# Residue replacements in an antibody Fv against ammodytoxin C

The target was ammodytoxin C, a basic phospholipase A2 from Vipera ammodytes ammodytes.

Target sequence: SLLEFGMMILGETGKNPLTSYSFYGCYCGVGGKGTPKDATDRCCFVHDCCYGNLPDCSPKTDRYKYHRENGAIVCGKGTSCENRICECDRAAAICFRKNLKTYNYIYRNYPDILCKEESEKC

Starting Fv, with VH and VL each numbered sequentially: VH: QVQLVQSGAEVKKPGASVKVSCKASGYTFTDSFMNWMRQAPGQGLEWMGWINAVKGDAKYADKFQGRVTFTLDTSISTAYMELSRLRSDDTAVYYCARDNVELLLVIDYWGQGTLVTVSS VL: DVVMTQSPLSLPVTLGQPASISCRSSQSVDSSRWGTQLHWYLQKPGQSPQLLIYKVSNRFSGVPDRFSGSGSGTDFTLKISRVEAEDVGVYYCMQNLKLPFTFGQGTKLEIK

Predicted complex (target, then binder):
């Protein structure tokens, strides 16, 4: 669910997910249109695509279990949907961590009207 | 049960500094953020910033940048707020308040408040 | 900054009657990823603020069901279906989505 994903992001990045990843670029938040602005925005694009592969699941509300082994996220056992949602979220959290060095505050509250290019295909 | 206990009232002169403590119990201190707010007499609430107890870094509202410092002592589950170069308009009740991780960082529990009076 | 504007600022209410408090934000506090980050607090006389409603409409633990919240976008409402003496105090709306976090000016509820 959003709770697990948000807390997973906090654990990986140290950033408050509400303030740092709600409106970042073209894909981290509202929208889902245009070319991703940078690597952090591409993390959100790939995450959106990952959820798109789960049309019969409820990623925002379906809670899953996970834990950490030596800092690494390990998805726990649950339903097929829960397992697949957890892997989508895990990949995004790792992606955000990997790209922290290029996180750009100019994109943090990016206006969706500036995302005018044709949407990139998954 | 979650409890935040703050240090006692302070009286300061303009130009001085004050350090307010906030001792936390009843939850995992290092999993969340501690926020600081203030409330001038008869006025509303103003957010001053947070300290991230997960990573130890702080964020300050621009108004207080350069005058306020948040610190932690995780060994005793205590947060501190230090405000320097005090002015009379810094007279207020100062509150610590924690983010609830089960609500995805919603501020739920507040300390009892610490009155700081700045007068010549 | 996101400006939170409450109405009314003073709300005298007859005991047992309903009350309604409006909060309007100068910018949207909706996140498609994280939900709407609008919360309500009550500060009773001489006390610290206490959480009443989080994320628009969710009652915090121990909050009576006579309290309800609604709204979306920039317009939000706190309702008390039947005001009791213990409801006296100052009500604040608050957003924690955009930095800096901001509160409304407060609405003072009094029994008349």
């Amino acid at each position: 669910s959003l709770l697990e994903f948000g807390m997973m992001i906090l654990g990986e990045t140290g950033k408050n997910p509400l303030t740092s990843y709600s409106f970042y670029g073209c894909y981290c938040g509202v929208g889902g249109k245009g070319t991703p602005k940078d690597a952090t925005d591409r993390c959100c694009f790939v995450h959106d695509c990952c959820y798109g592969n789960l049309p019969d699941c409820s990623p925002k509300t379906d809670r899953y279990k996970y834990h950490r082994e030596n800092g690494a996220i390990v998805c726990g056992k649950g339903t097929s949907c829960e397992n697949r949602i957890c892997e989508c979220d895990r990949a995004a959290a790792i992606c955000f961590r990997k790209n922290l060095k290029t996180y750009n505050y100019i994109y943090r509250n990016y206006p969706d009207i500036l995302c005018k290019e044709e949407s990139e295909k998954c | 049960q979650v409890q935040l206990v703050q240090s006692g009232a302070e009286v300061k002169k303009p130009g001085a500094s004050v350090k307010v403590s906030c001792k936390a119990s009843g939850y995992t201190f290092t999993d969340s953020f501690m926020n600081w707010m203030r409330q001038a007499p008869g006025q509303g609430l103003e957010w001053m910033g947070w300290i991230n107890a997960v990573k130890g870094d702080a964020k300050y509202a621009d108004k207080f940048q350069g005058r306020v410092t948040f610190t932690l002592d995780t060994s005793i589950s205590t947060a501190y707020m230090e405000l320097s170069r005090l002015r009379s308009d810094d007279t207020a009740v100062y509150y610590c308040a924690r983010d609830n991780v089960e609500l995805l960082l919603v501020i739920d529990y507040w300390g009892q408040g610490t009155l700081v009076t700045v007068s010549s | 900054d996101v400006v939170m504007t409450q109405s009314p600022l003073s709300l005298p209410v007859t005991l047992g009657q309903p009350a309604s408090i409006s909060c309007r934000s100068s910018q949207s506090v909706d996140s498609s990823r994280w939900g709407t980050q609008l919360h309500w607090y009550l500060q009773k006389p001489g006390q610290s603020p206490q959480l009443l409603i989080y994320k628009v409409s969710n009652r915090f633990s121990g909050v009576p069901d006579r309290f309800s919240g609604s709204g979306s976008g920039t317009d939000f409402t706190l309702k008390i279906s039947r005001v009791e003496a213990e409801d006296v105090g100052v009500y604040y709306c608050m957003q924690n989505l955009k930095l800096p976090f901001t509160f409304g000016q407060g609405t003072k509820l009094e029994i008349k």

None of these binders was made or assayed, so all structures and binding effects are predictions.

## Candidate 1: VH F33W

After VH F33W, the predicted affinity for the target was lower than that of the starting design. In CDR-H1, Phe33 had rested against target Leu10 and Asn16, and the larger tryptophan also reached Gly14 and Lys15. Neighbouring residues gained contacts too, but VH Trp50 lost target Thr19 and VH Val101 lost target Met7. The extra bulk may have disturbed the surrounding fit, and phenylalanine was retained.

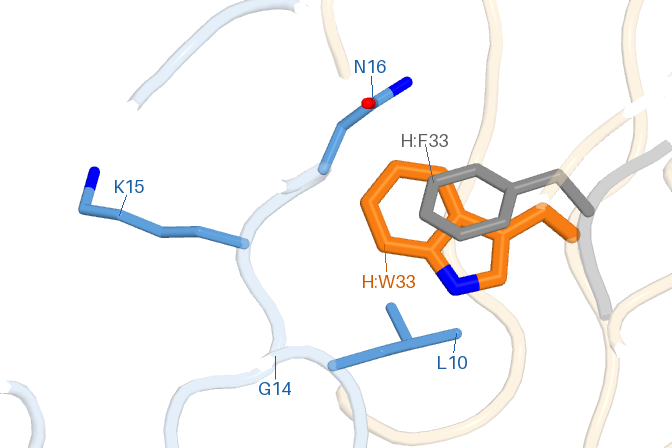
VH F33W beside target Leu10, Gly14, Lys15 and Asn16, with the old side chain gray, the new one orange and target residues blue. The close-ups each come from a single predicted structure, whose polar contacts are dashed; the text follows the consensus of the predictions, so the two can differ.

## Candidate 2: VH V101L

In the predictions, VH V101L seemed inconsequential for binding. Valine and leucine at this CDR-H3 position both lay against Met7 in a target helix, so the additional carbon found no new partner. The starting design remained the best design so far.

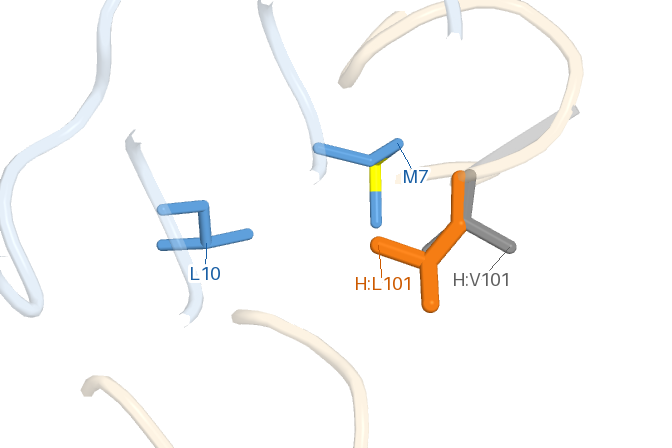
VH V101L with target Met7 and Leu10.

## Candidate 3: VH V101Y

Computed affinity following VH V101Y was maintained at about the starting level. Tyrosine also touched only target Met7, while VL Ser32 lost its hydrogen bond to the backbone of target Gly29. The position apparently had room for a ring without rewarding it, and valine stayed.

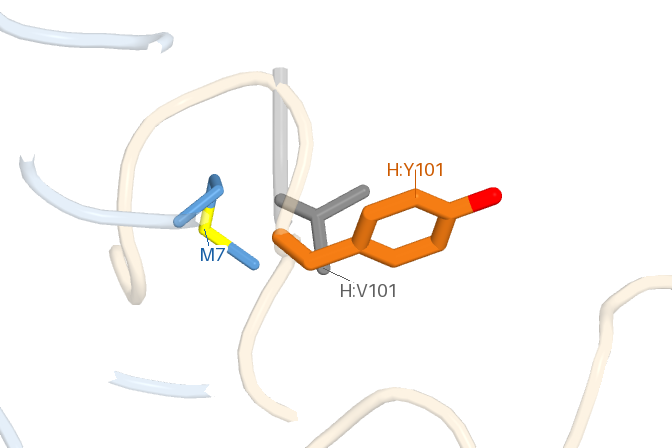
VH V101Y beside target Met7.

## Candidate 4: VH V54M + V101I + L104I

With VH V54M + V101I + L104I, the Fv was predicted to rank far below the best design so far. Previously, Val54 in CDR-H2 had lacked a stable contact, while in CDR-H3 Val101 had touched target Met7 and Leu104 had covered target Leu3, Gly6, Met7 and Leu18. The candidate could not be placed reliably on the target, so neither a contact nor a single replacement could be blamed. All three were discarded.

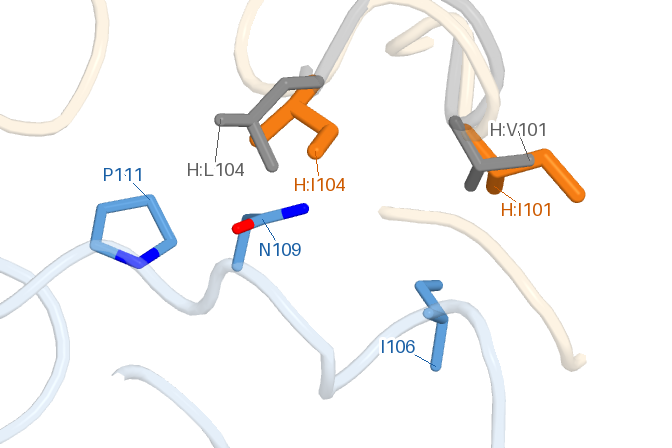
VH L104I + V101I, with the old binder overlaid on the new pose near target Ile106, Asn109 and Pro111.

## Candidate 5: VL R33F

The VL R33F mutant showed enhanced target binding in the predictions. In CDR-L1, Arg33 had formed a hydrogen bond to target His47 and a salt bridge with Asp48. Phenylalanine gave these up, nestled among target Leu2, Phe5, Gly29, His47, Tyr51 and Lys60, and made a backbone-to-backbone hydrogen bond with Gly29. Next door, VL Trp34 exchanged its hydrogen bonds to target Pro17 and Ser22 for one to the Tyr21 backbone.

Burying a charge costs favorable interactions with water, which a salt bridge does not always repay. A nonpolar ring plausibly suited this partly hydrophobic site better. The candidate became the best design so far.

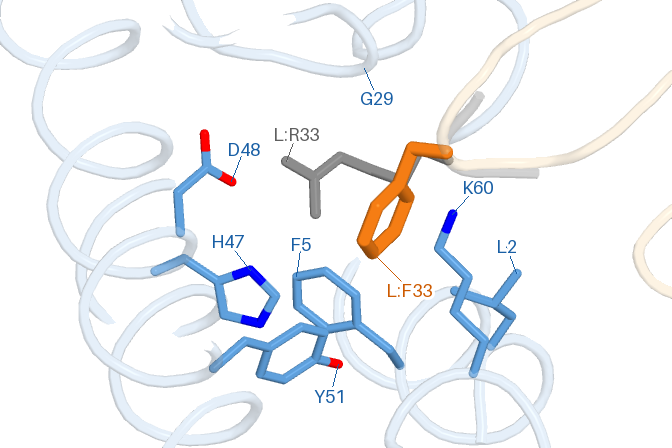
VL R33F among target Leu2, Phe5, Gly29, His47, Asp48, Tyr51 and Lys60.

## Candidate 6: VH F33Y + VL W34F + VL L99A

After VH F33Y + VL W34F + VL L99A, the modelled affinity was far lower. VH Phe33 had contacted target Leu10 and Asn16, VL Trp34 a broad patch including target Phe5, Ile9 and Leu18, and VL Leu99 in CDR-L3 target Thr19. No trustworthy arrangement of the new complex emerged, leaving the cause unresolved. The combination was dropped.

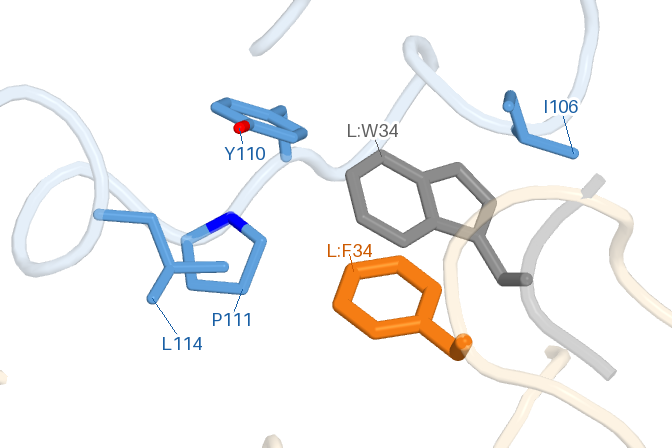
VL W34F, with the old binder overlaid on the new pose near target Ile106, Tyr110, Pro111 and Leu114.

## Candidate 7: VL K98H

Placed in the best design so far, VL K98H appeared to make little difference to predicted binding. Histidine at this CDR-L3 position leaned on target Phe23, as lysine had. Elsewhere, VH Lys55 gained a hydrogen bond to the target Gly11 backbone, while VH Trp50 lost target Thr19 and VL Leu97 lost target Leu18. These shifts may have offset one another, and the candidate was not adopted.

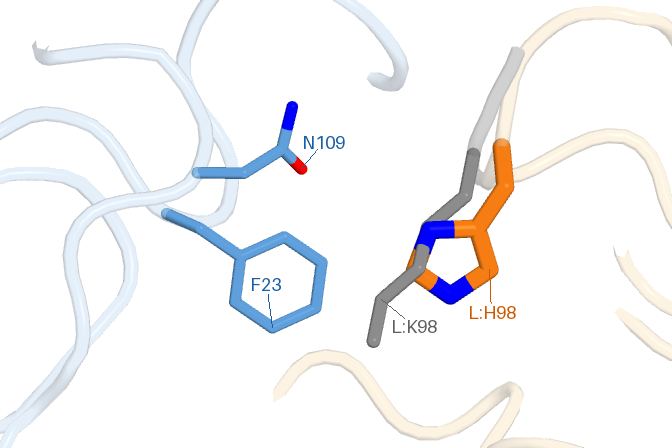
VL K98H with target Phe23 and Asn109.

## Candidate 8: VH F33N

Relative to the best design so far, expected affinity following VH F33N was maintained. The small, polar asparagine only grazed target Leu10 and Asn16, but CDR-H2 gained contacts with target Gly11, Glu12 and Gly14, perhaps in compensation. VL Phe33 lost its hydrogen bond with target Gly29 and its contact with His47. The replacement was not carried forward.

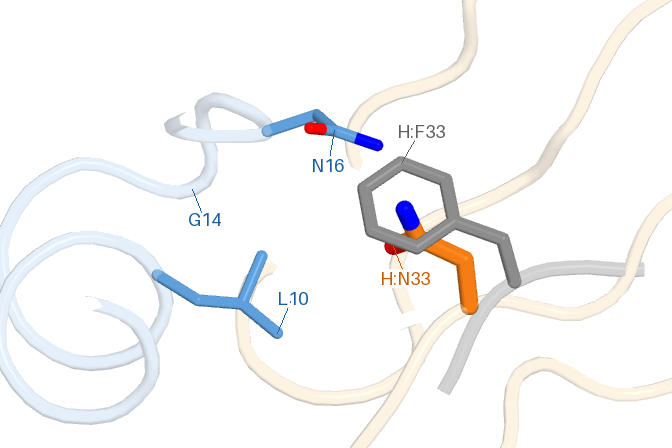
VH F33N near target Leu10, Gly14 and Asn16.

## Candidate 9: VH V54I + VH K55R + VL W34F

With VH V54I + VH K55R + VL W34F, the Fv ranked slightly above the best design so far as a predicted binder. In CDR-H2, the longer Ile54 reached target Leu10. VH Arg55 kept lysine's contact with target Gly14 and added a hydrogen bond to the Thr13 backbone, although it lay near the like charge of target Lys15.

VL Phe34 retained much of tryptophan's packing, against target Phe5, Gly6, Ile9, Pro17 and Leu18. It lost Leu2 and Ser22, and rested on Tyr21 instead of hydrogen bonding to it. Among other shifts, VL Ser31 gained a hydrogen bond to target Ser22. The small gain could not be assigned to any one replacement, and all three were carried forward.

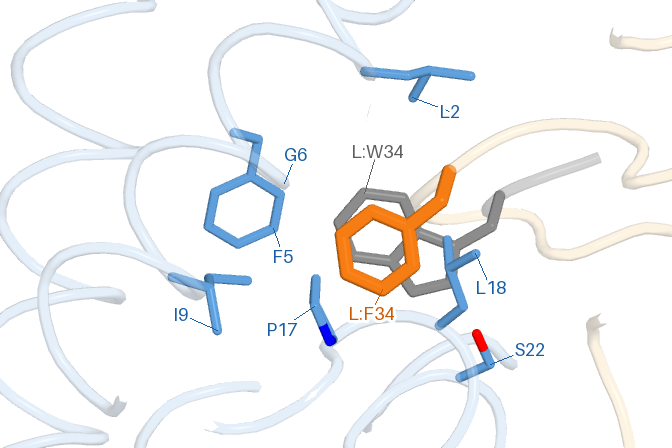
VL W34F among target Leu2, Phe5, Gly6, Ile9, Pro17, Leu18 and Ser22.

## Candidate 10: VL K98H

In this updated background, the VL K98H mutant had slightly enhanced computed binding. Histidine again took over lysine's contact with target Phe23, and no other contact changed. An imidazole ring can pack well against an aromatic neighbour, but the same replacement had been neutral earlier, and the contacts did not explain the difference. This candidate became the best design so far.

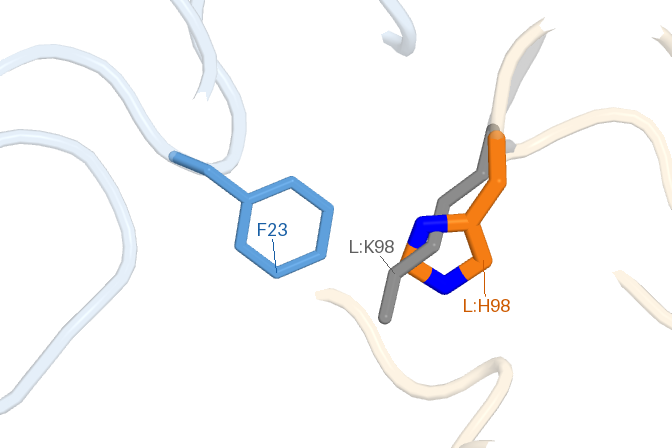
VL K98H beside target Phe23.

## Candidate 11: VH L104N

After VH L104N, the predicted affinity was about the same. Leucine had spanned target Gly6, Met7, Pro17 and Leu18, whereas asparagine kept only Gly6. New packing of VH Val101 against target Leu10 and VL Ser32 against target Gly29 may have compensated. Leucine was retained, although its broad contact had appeared dispensable.

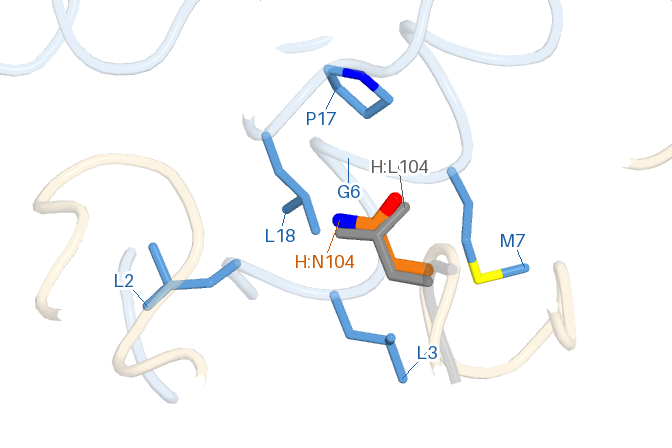
VH L104N with target Leu2, Leu3, Gly6, Met7, Pro17 and Leu18.

## Candidate 12: VH W50L

VH W50L seemed slightly unfavorable to modelled binding when placed in the best design so far. Trp50 in CDR-H2 had lain across target Asn16 and Thr19, while leucine made no lasting contact, probably because it lacked the indole's reach. VH Phe33 and Val101 both picked up target Leu10, apparently without fully covering the loss. Tryptophan stayed.

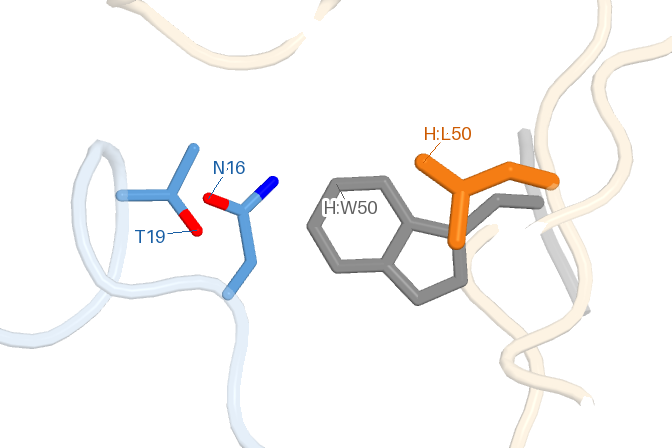
VH W50L near target Asn16 and Thr19.

## Candidate 13: VH R55I + VL S32V + VL F33M

Predicted affinity following VH R55I + VL S32V + VL F33M held near that of the best design so far. VH Ile55 kept target Gly14, giving up the hydrogen bond to Thr13 but also the like-charge contact with Lys15. VL Val32 packed against target Gly29 where serine had bonded to its backbone.

By this stage, VL Phe33 sat against target Phe5, Cys28, Gly29 and Cys44, and methionine kept all but Cys44. This suggested that a flexible nonpolar side chain could also serve there, although it was not tried alone. The combination was not adopted.

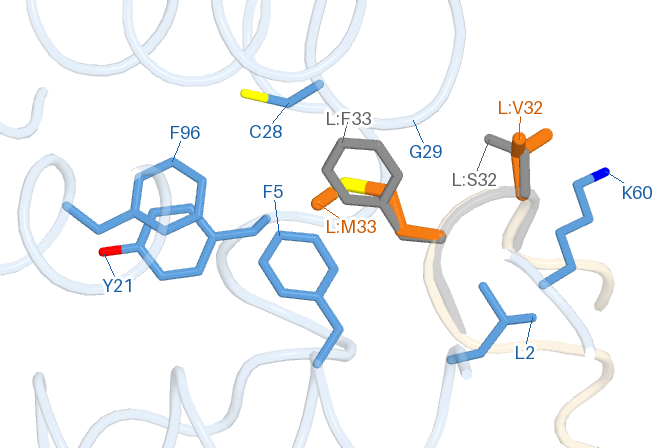
VL F33M + S32V among target Leu2, Phe5, Tyr21, Cys28, Gly29, Lys60 and Phe96.

## Candidate 14: VL L99W

With VL L99W, the Fv was expected to rank far below the best design so far. Leucine had touched target Thr19, as had VH Trp50 and VL Phe101. Tryptophan may have been too bulky for that shared space, but the modelled complex was too uncertain to show this. Leucine was kept.

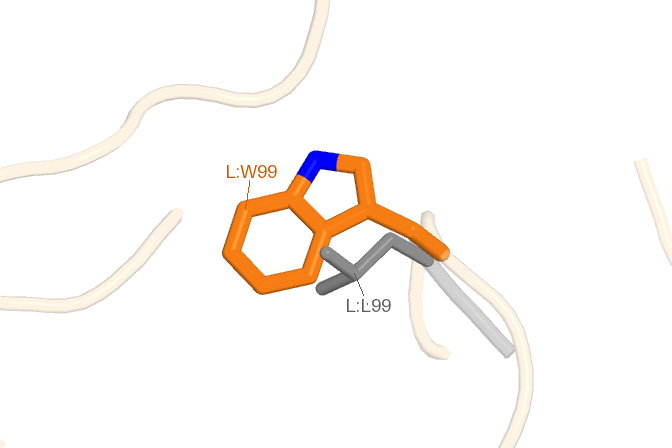
VL L99W, with the old binder overlaid on the new pose.

## The final design

Candidate 10 was the best overall, carrying VH V54I + K55R and VL R33F + W34F + K98H. It ranked far above the starting design in predicted binding, and its interface was modelled with confidence.

Final sequence: VH: QVQLVQSGAEVKKPGASVKVSCKASGYTFTDSFMNWMRQAPGQGLEWMGWINAIRGDAKYADKFQGRVTFTLDTSISTAYMELSRLRSDDTAVYYCARDNVELLLVIDYWGQGTLVTVSS VL: DVVMTQSPLSLPVTLGQPASISCRSSQSVDSSFFGTQLHWYLQKPGQSPQLLIYKVSNRFSGVPDRFSGSGSGTDFTLKISRVEAEDVGVYYCMQNLHLPFTFGQGTKLEIK

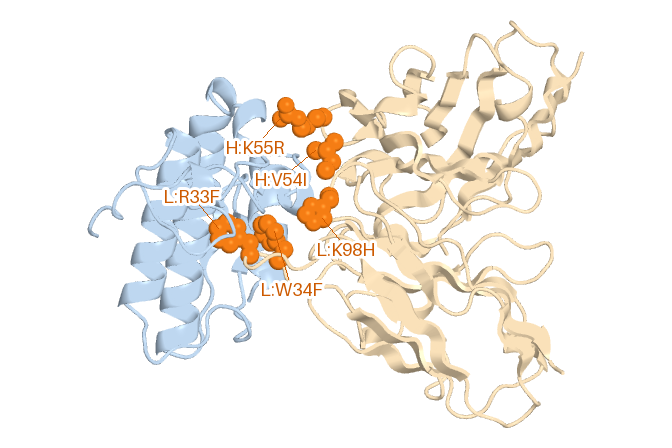
The final complex, with the target pale blue, the binder pale orange and side chains that differ from the start as orange spheres.

## What the target wants from a binder

The predictions favored nonpolar side chains in CDR-L1. The clearest single gain came from phenylalanine in place of arginine at VL 33, which finally faced target Phe5, Cys28, Gly29 and Cys44. At VL 34, either tryptophan or phenylalanine covered the patch around target Phe5, Ile9 and Leu18.

Around target Thr19, the preferred residues were a large aromatic at VH 50 and a moderately sized leucine at VL 99. Smaller gains came from VH Ile54 and Arg55 together with VL Phe34, and, in one background only, from VL His98 against target Phe23. VH 101 tolerated leucine or tyrosine, and VH 33 and VH 104 each tolerated asparagine, all without benefit.

The predictions argued against tryptophan at VH 33 and especially at VL 99, and mildly against shrinking VH Trp50 to leucine. They also strongly disfavored VH V54M + V101I + L104I and VH F33Y + VL W34F + VL L99A as combinations, without singling out any member of either.